Interviewer: The target is the chemotaxis protein CheY from Sporomusaceae.

Target sequence: MAAKILICDDSMLVRKKLRDILEQWDCEVFEAKNGLEGVDFYQVHKPETVLMDIVMPELDGLESLKRIKEYDPNARVIMLSSSGTSAKLIEALKCGAADFIQKPYTKEQIAKAIGR

Starting binder: SIVDAQNAFINKFVGGLNSDQRRALAKGVQVIIEAYERLIDALDKRVAALQKKVANGDGDEEALERRIERLQARILAYFYVAAFFIRMKLKAEQ

Predicted complex (target, then binder):
């Protein structure tokens, strides 16, 4: 019933901001603090959309994306990119990322990304 | 959505191609993708240089910020073009 959205970002502040935005709609929000949690939570929760930060310590967003797409080739993963991450963003697109949003993002960009 | 419309076009166009045509398409599109990668990389370096000037207090900060914003908008536009061709290549190689 509620759309399932997974947020993968190592910043608690960023995750809170995204959750606050998403709570304006009928969304069930799951949060992962790193790429390994992102892969695990994808498999457990089967979210409709993943919002994936590119730069994370430990397992970065590109590697997390690759593992998620290996598990589910139809996974809808939208990259959250920052200035200076262009090469990794291009590689993410080559690995099948559905779209991207460049930080700082707006409520409108997030709404569009999740089909709202 | 625009992305859904683009994917629908890609699926129809590439789906109508035989194996030889798909290989030719993937090869041709790869050249375009590489050109956009180089262009995006050059613009990224330009943005980084301007951001360093802002951080160091070199020059007119307001003018530098406007230049950075314009370059970042162009990078974004180039990303969307590159993404379209990347998706086309992936479909041709599926």
């Amino acid at each position: 019933m509620a759309a399932k959205i997974l947020i993968c970002d190592d910043s608690m502040l960023v995750r809170k901001k995204l959750r606050d935005i998403l709570e304006q709609w009928d969304c069930e929000v799951f949060e992962a603090k790193n790429g390994l949690e992102g892969v695990d939570f994808y498999q457990v929760h089967k979210p409709e959309t993943v919002l994936m930060d590119i730069v994370m310590p430990e397992l970065d967003g590109l590697e997390s994306l690759k593992r998620i797409k290996e598990y589910d080739p139809n996974a809808r993963v939208i990259m959250l990119s920052s200035s200076g991450t262009s090469a990794k963003l291009i590689e993410a697109l080559k690995c099948g990322a559905a779209d991207f949003i460049q930080k700082p993002y707006t409520k409108e960009q997030i709404a569009k990304a999740i089909g709202r | 959505s625009i992305v859904d419309a683009q994917n629908a076009f890609i699926n129809k166009f590439v789906g109508g191609l035989n194996s030889d045509q798909r290989r030719a398409l993937a090869k041709g599109v790869q050249v375009i993708i590489e050109a956009y990668e180089r262009l995006i990389d050059a613009l990224d370096k330009r943005v980084a240089a301007l951001q360093k000037k802002v951080a160091n207090g070199d020059g007119d900060e307001e003018a530098l910020e406007r230049r950075i914003e314009r370059l970042q908008a162009r990078i974004l536009a180039y990303f969307y073009v590159a993404a379209f061709f990347i998706r086309m290549k992936l479909k041709a190689e599926q």

Designer: Every structure and binding effect here is computed, not measured.

Interviewer: Does the Y78F+F79A variant bind more tightly than the starting design?

Designer: No, less tightly, by prediction. Binder Phe79, on helix 3, rests against target Ser86, Leu89, Ile90 and Phe100, a patch alanine only skims. Binder Ile40 gains target Ile90, while binder Leu90 loses target Lys94. Alanine may be too short, though position 78, outside the interface, could contribute.

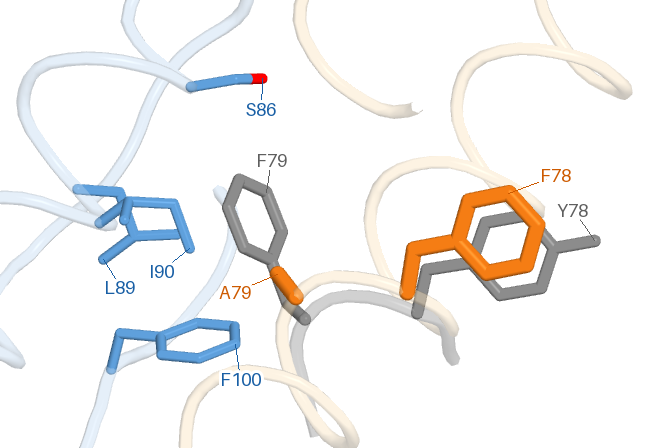
Y78F+F79A near target Ser86, Leu89, Ile90 and Phe100, with old side chains gray, new ones orange and target residues blue. These views use one predicted model apiece and draw its polar contacts as dashes; only those that persist from model to model count as bonds in the text.

Interviewer: Suppose someone swaps in V47N+R87M. Is that an upgrade?

Designer: No, a large predicted downgrade, with no reliable docking. Binder Val47 grazes target Ser83, and binder Arg87 hydrogen-bonds to the target's Ala98 backbone. Methionine's side chain cannot make that bond, but either substitution could be responsible.

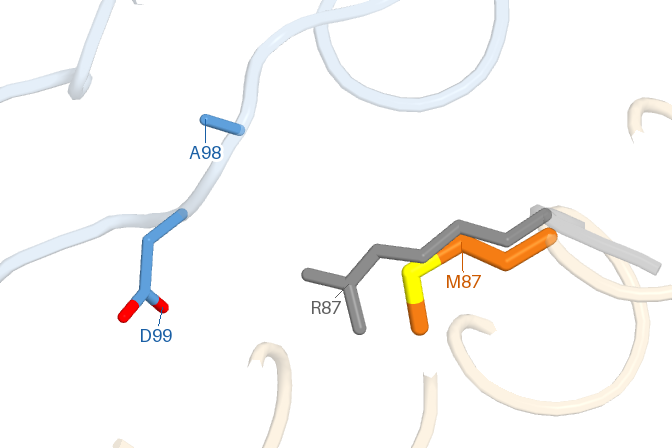
R87M beside target Ala98 and Asp99.

Interviewer: Evaluate F79Y+L90N: better binder, worse or equivalent?

Designer: Far worse, as modelled. Binder Tyr79 keeps phenylalanine's partners and adds a hydrogen bond to the target's Ser86 backbone. Binder Asn90 only brushes target Lys94, where leucine packs. The hydroxyl may fit awkwardly, or the lost packing may matter.

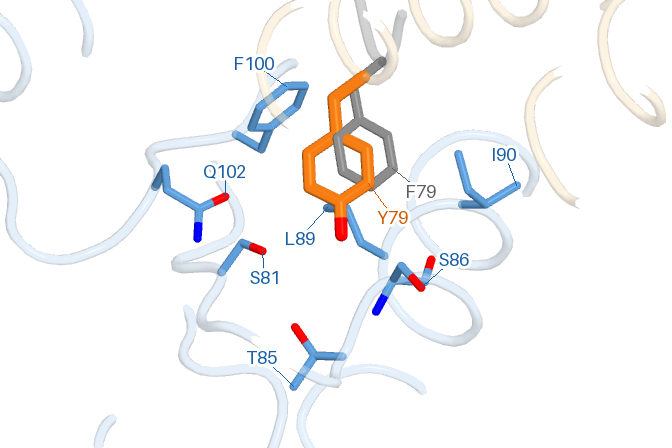
F79Y among target Ser86, Leu89, Ile90 and Phe100.

Interviewer: Would I75M+I86V compromise the binder's hold?

Designer: Yes, severely, in the prediction, which leaves the complex uncertain. Binder Ile75 hardly reaches target Ser86, whereas binder Ile86 leans on target Leu93 and Lys94. Valine, a carbon smaller, may loosen that fit, though its effect isn't isolated.

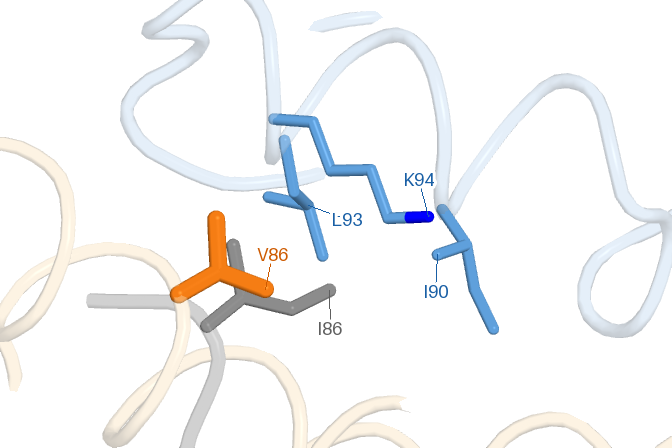
I86V facing target Ile90, Leu93 and Lys94.

Interviewer: After D44T+L90K, does it bind more or less avidly?

Designer: Much less avidly, by prediction, with no dependable placement. Binder Asp44, on helix 2, hydrogen-bonds to target Ser86, and threonine may not preserve that bond. Replacing binder Leu90 with lysine could also repel target Lys94.

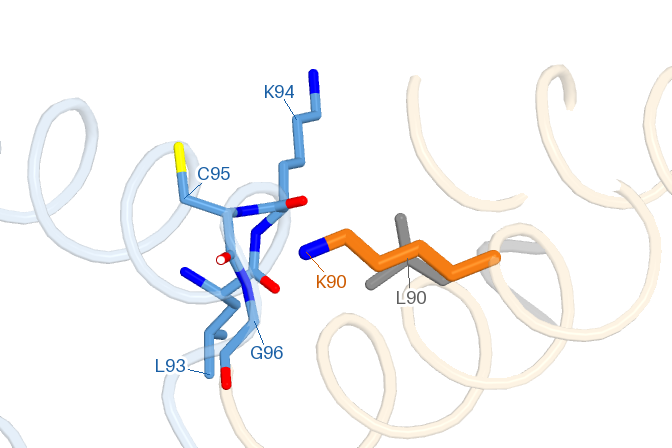
L90K overlaid on the earlier pose, near target Leu93, Lys94 and Gly96.

Interviewer: Does E37Y+A83W bind more tightly than the running best?

Designer: No, predicted binding is far weaker. Binder Tyr37 touches target Ala87 and Ile90 but forfeits glutamate's salt bridge to target Lys94, which binder Leu90 also leaves. Binder Trp83 keeps alanine's contact with target Leu93 and adds Ala98 and Asp99. Lost charge pairing or crowding may outweigh the additions.

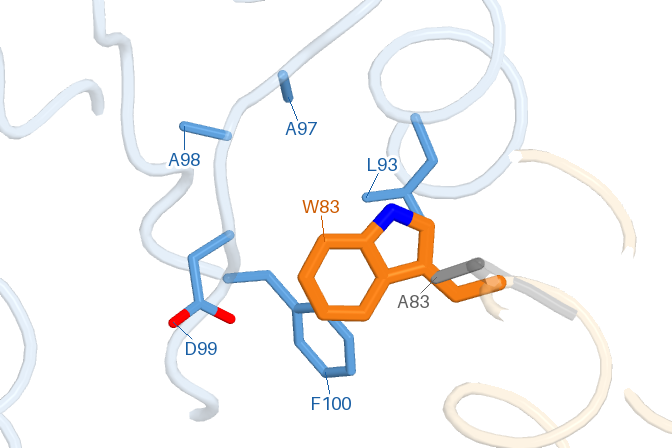
A83W beside target Leu93, Ala98 and Asp99.

Interviewer: Would swapping in Q51N+L76M be an upgrade?

Designer: No, more of a wash, as computed. Binder position 51 loses a faint contact with target Ser83, while binder Met76 keeps leucine's partner, target Phe100, and reaches Gln102. Methionine seems a workable hydrophobic stand-in, but the starting design stays.

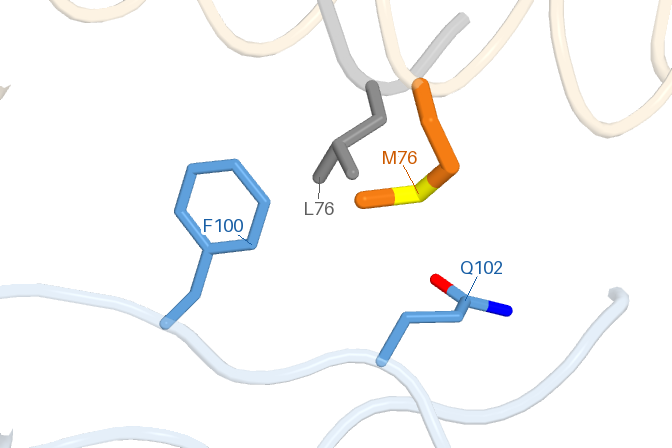
L76M near target Phe100 and Gln102.

Interviewer: Is Q51N+F79N better, worse or equivalent?

Designer: About equivalent, by prediction, so it isn't kept. Binder position 51 again leaves target Ser83. Binder Asn79 retains target Leu89 and Phe100 but drops Ser86 and Ile90, the latter picked up by binder Ile86. An aromatic ring at 79 appears dispensable.

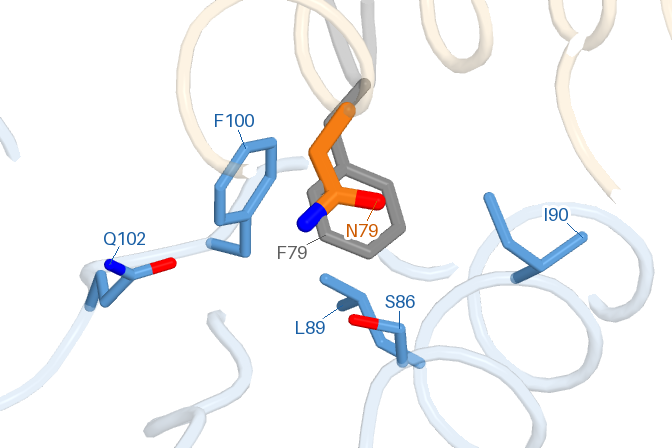
F79N among target Ser86, Leu89, Ile90 and Phe100.

Interviewer: Would F9W+Y80R compromise the hold?

Designer: Unlikely; the predicted hold tightens, making this the running best. Binder position 9, on helix 1, has no lasting target contact either way. Binder Tyr80 lies against target Phe100, while arginine only skims it and Asp99. Arginine may suit that acidic neighbour, but the contacts don't explain the gain.

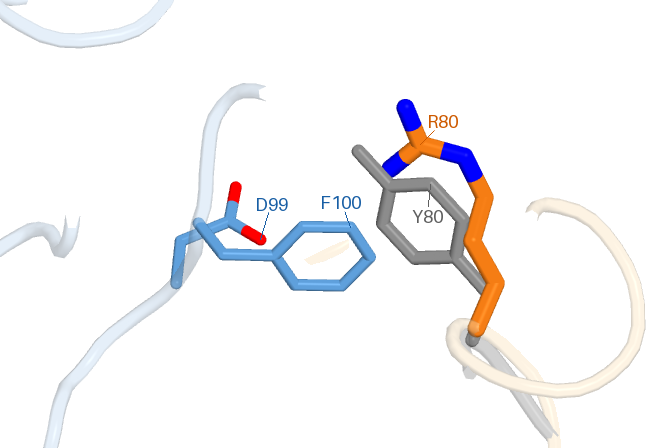
Y80R beside target Asp99 and Phe100.

Interviewer: With I33F+E37D added, is binding more or less avid?

Designer: Far less avid, as modelled, and the docking is unresolved. Binder Ile33 grazes target Lys94, while binder Glu37 salt-bridges to that lysine and touches target Ile90. Aspartate keeps the charge but may fall short, or phenylalanine may crowd the pair.

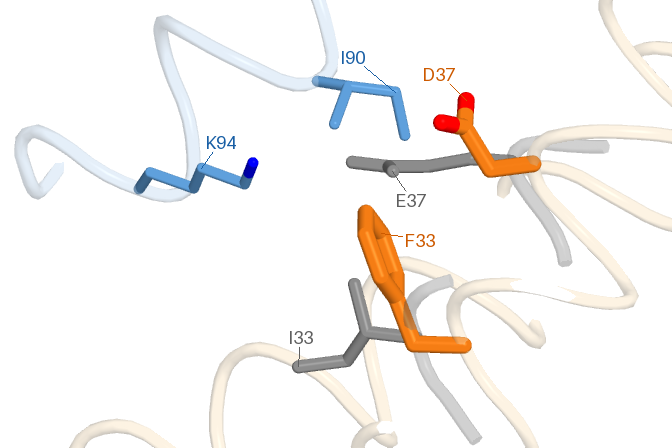
I33F+E37D near target Ile90 and Lys94.

Interviewer: Does D44N+Q72I bind more tightly than the running best?

Designer: No, much less tightly, by prediction, with no trustworthy arrangement. Asparagine removes the charge from binder Asp44, possibly weakening its bond to target Ser86. Binder Gln72, lightly touching target Ser83, also turns hydrophobic, so the cause is unclear.

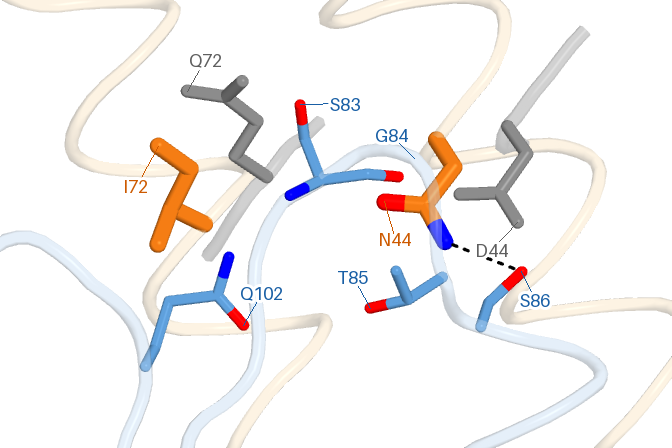
D44N+Q72I near target Ser83, Ser86 and Gln102.

Interviewer: Suppose Q72V+L90F goes in. An upgrade?

Designer: No, a steep predicted downgrade, without a reliable complex. Binder position 72 again loses its polar group near target Ser83. Phenylalanine may also fit poorly where binder Leu90 meets target Lys94.

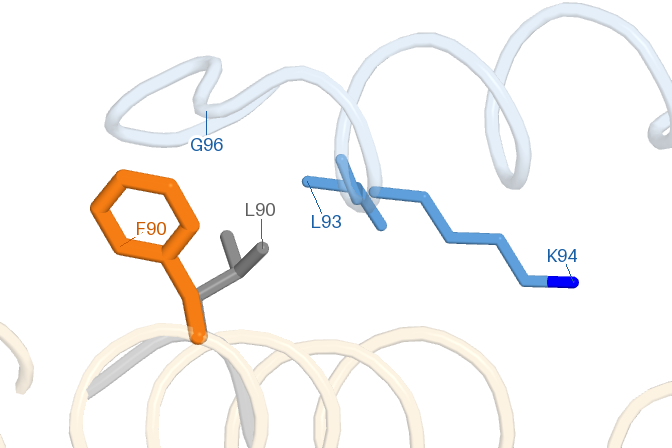
L90F overlaid on the earlier pose, beside target Leu93, Lys94 and Gly96.

Interviewer: How does L76V+R87I rate: better, worse or equivalent?

Designer: Far worse, as computed. Binder Val76 keeps target Phe100 and adds Gln102. Binder Arg87 only grazes target Ala98 in the running best, as does isoleucine. These contacts don't account for the drop.

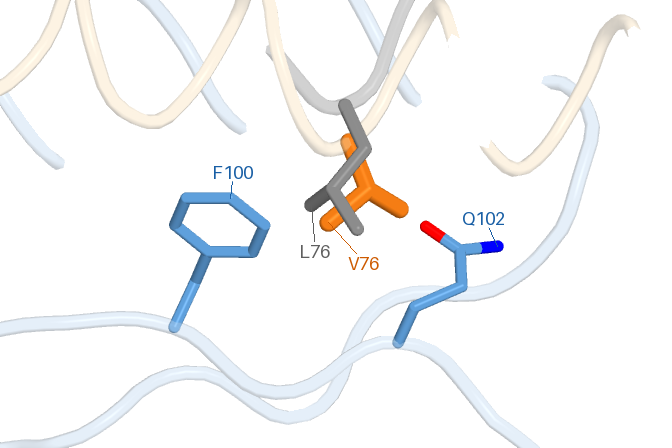
L76V beside target Phe100 and Gln102.

Interviewer: Is D44G+I86L likely to compromise the hold?

Designer: Yes, greatly, by prediction, and the binder's placement is uncertain. Glycine removes the binder side chain that bonds to target Ser86 and may destabilize helix 2. Leucine may not reproduce binder Ile86's fit against target Ile90, Leu93 and Lys94.

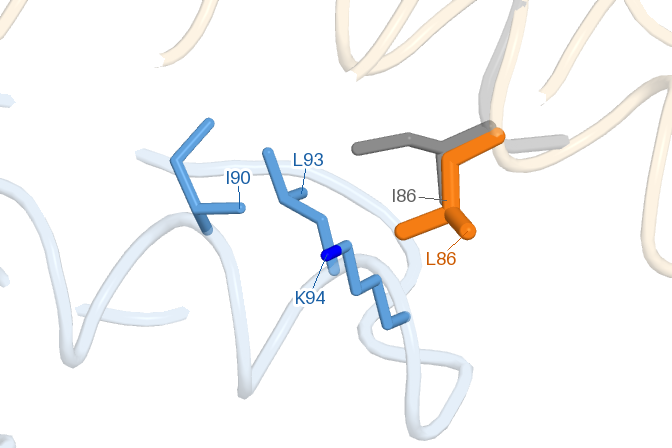
I86L overlaid on the earlier pose, facing target Ile90, Leu93 and Lys94.

Interviewer: After F79L+L90N, does it bind more or less avidly?

Designer: Far more avidly, as modelled, and this becomes the running best. Binder Leu79 gives up target Ser86 but keeps hydrophobic Leu89, Ile90 and Phe100. Binder position 90 trades packing against target Lys94 for a hydrogen bond to the Leu93 backbone. In this design, binder Arg80 also salt-bridges to target Asp99 and hydrogen-bonds to the Phe100 backbone.

L90N fares badly alongside F79Y, which suggests leucine suits this patch better than tyrosine. That variant lacks F9W+Y80R, however, so no single substitution earns the credit.

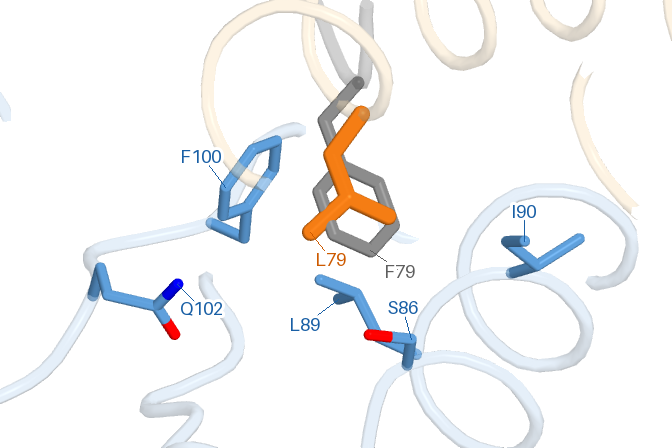
F79L among target Ser86, Leu89, Ile90 and Phe100.

Interviewer: Does R80V+N90F bind more tightly than that?

Designer: No, less tightly, by prediction. Binder Val80 still touches target Phe100 but loses the salt bridge and backbone bond. Binder Phe90 meets target Gly96 instead of bonding to Leu93. Nonpolar contact apparently cannot replace those polar links.

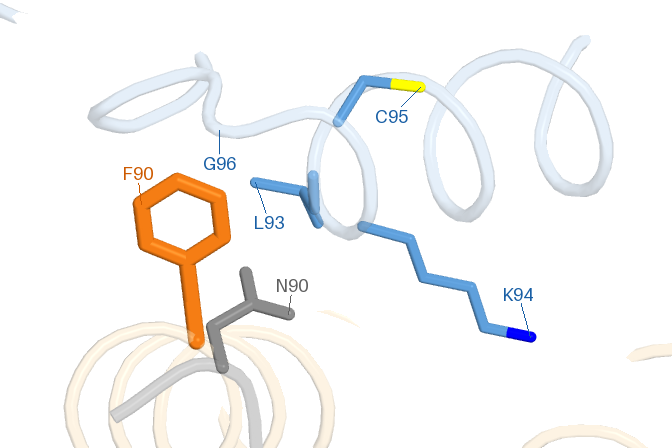
N90F near target Leu93, Lys94 and Gly96.

Interviewer: Would L39K+F85Y be an upgrade?

Designer: No, a predicted wash, so neither substitution is kept. Neither binder position makes sustained contact with the target before or after, which may be why the added polarity is tolerated.

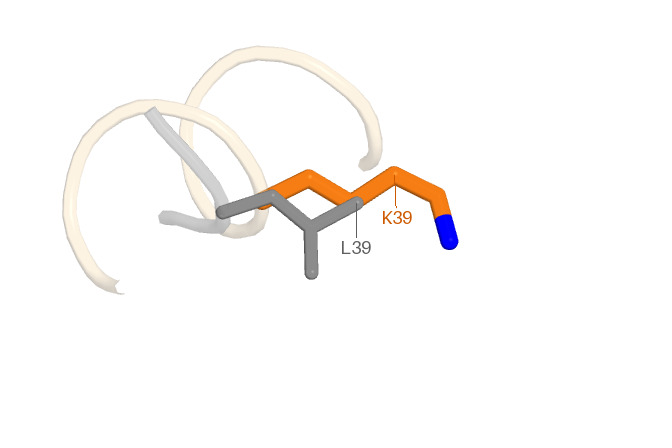
L39K, with no target residue close enough to draw.

Interviewer: Which design is best overall?

Designer: The one carrying F9W+F79L+Y80R+L90N, predicted to bind far better than the start, with a confidently modelled interface.

Final binder: SIVDAQNAWINKFVGGLNSDQRRALAKGVQVIIEAYERLIDALDKRVAALQKKVANGDGDEEALERRIERLQARILAYLRVAAFFIRMKNKAEQ

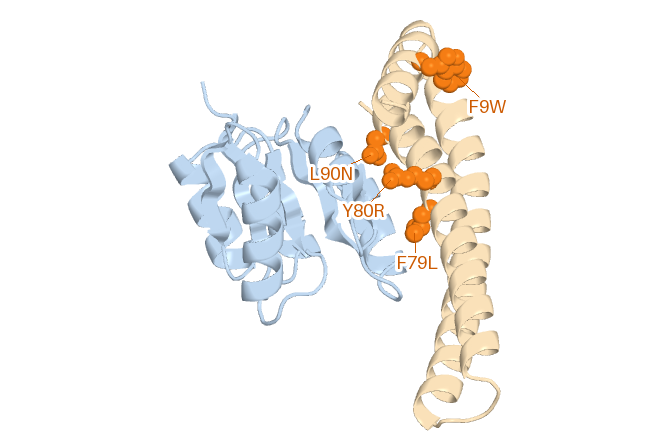
The whole final complex, with the target pale blue, the binder pale orange and side chains that differ from the start as orange spheres.

Interviewer: What does this target want from a binder?

Designer: The predictions favor compact hydrophobic side chains along binder helix 3: Leu76 against target Phe100, Leu79 against target Leu89, Ile90 and Phe100, and Ala83 and Ile86 against target Leu93. Around that core they favor polar partners: binder Glu37 for target Lys94, binder Asp44 for target Ser86, binder Arg80 for target Asp99 and the Phe100 backbone, and binder Asn90 for the target's Leu93 backbone.

They disfavor variants that replace binder Glu37, Asp44, Ile86 or Arg87, make position 72 hydrophobic, or place alanine or tyrosine at 79, tryptophan at 83, or phenylalanine or lysine at 90. Because the substitutions come in pairs, each single-position preference remains an inference.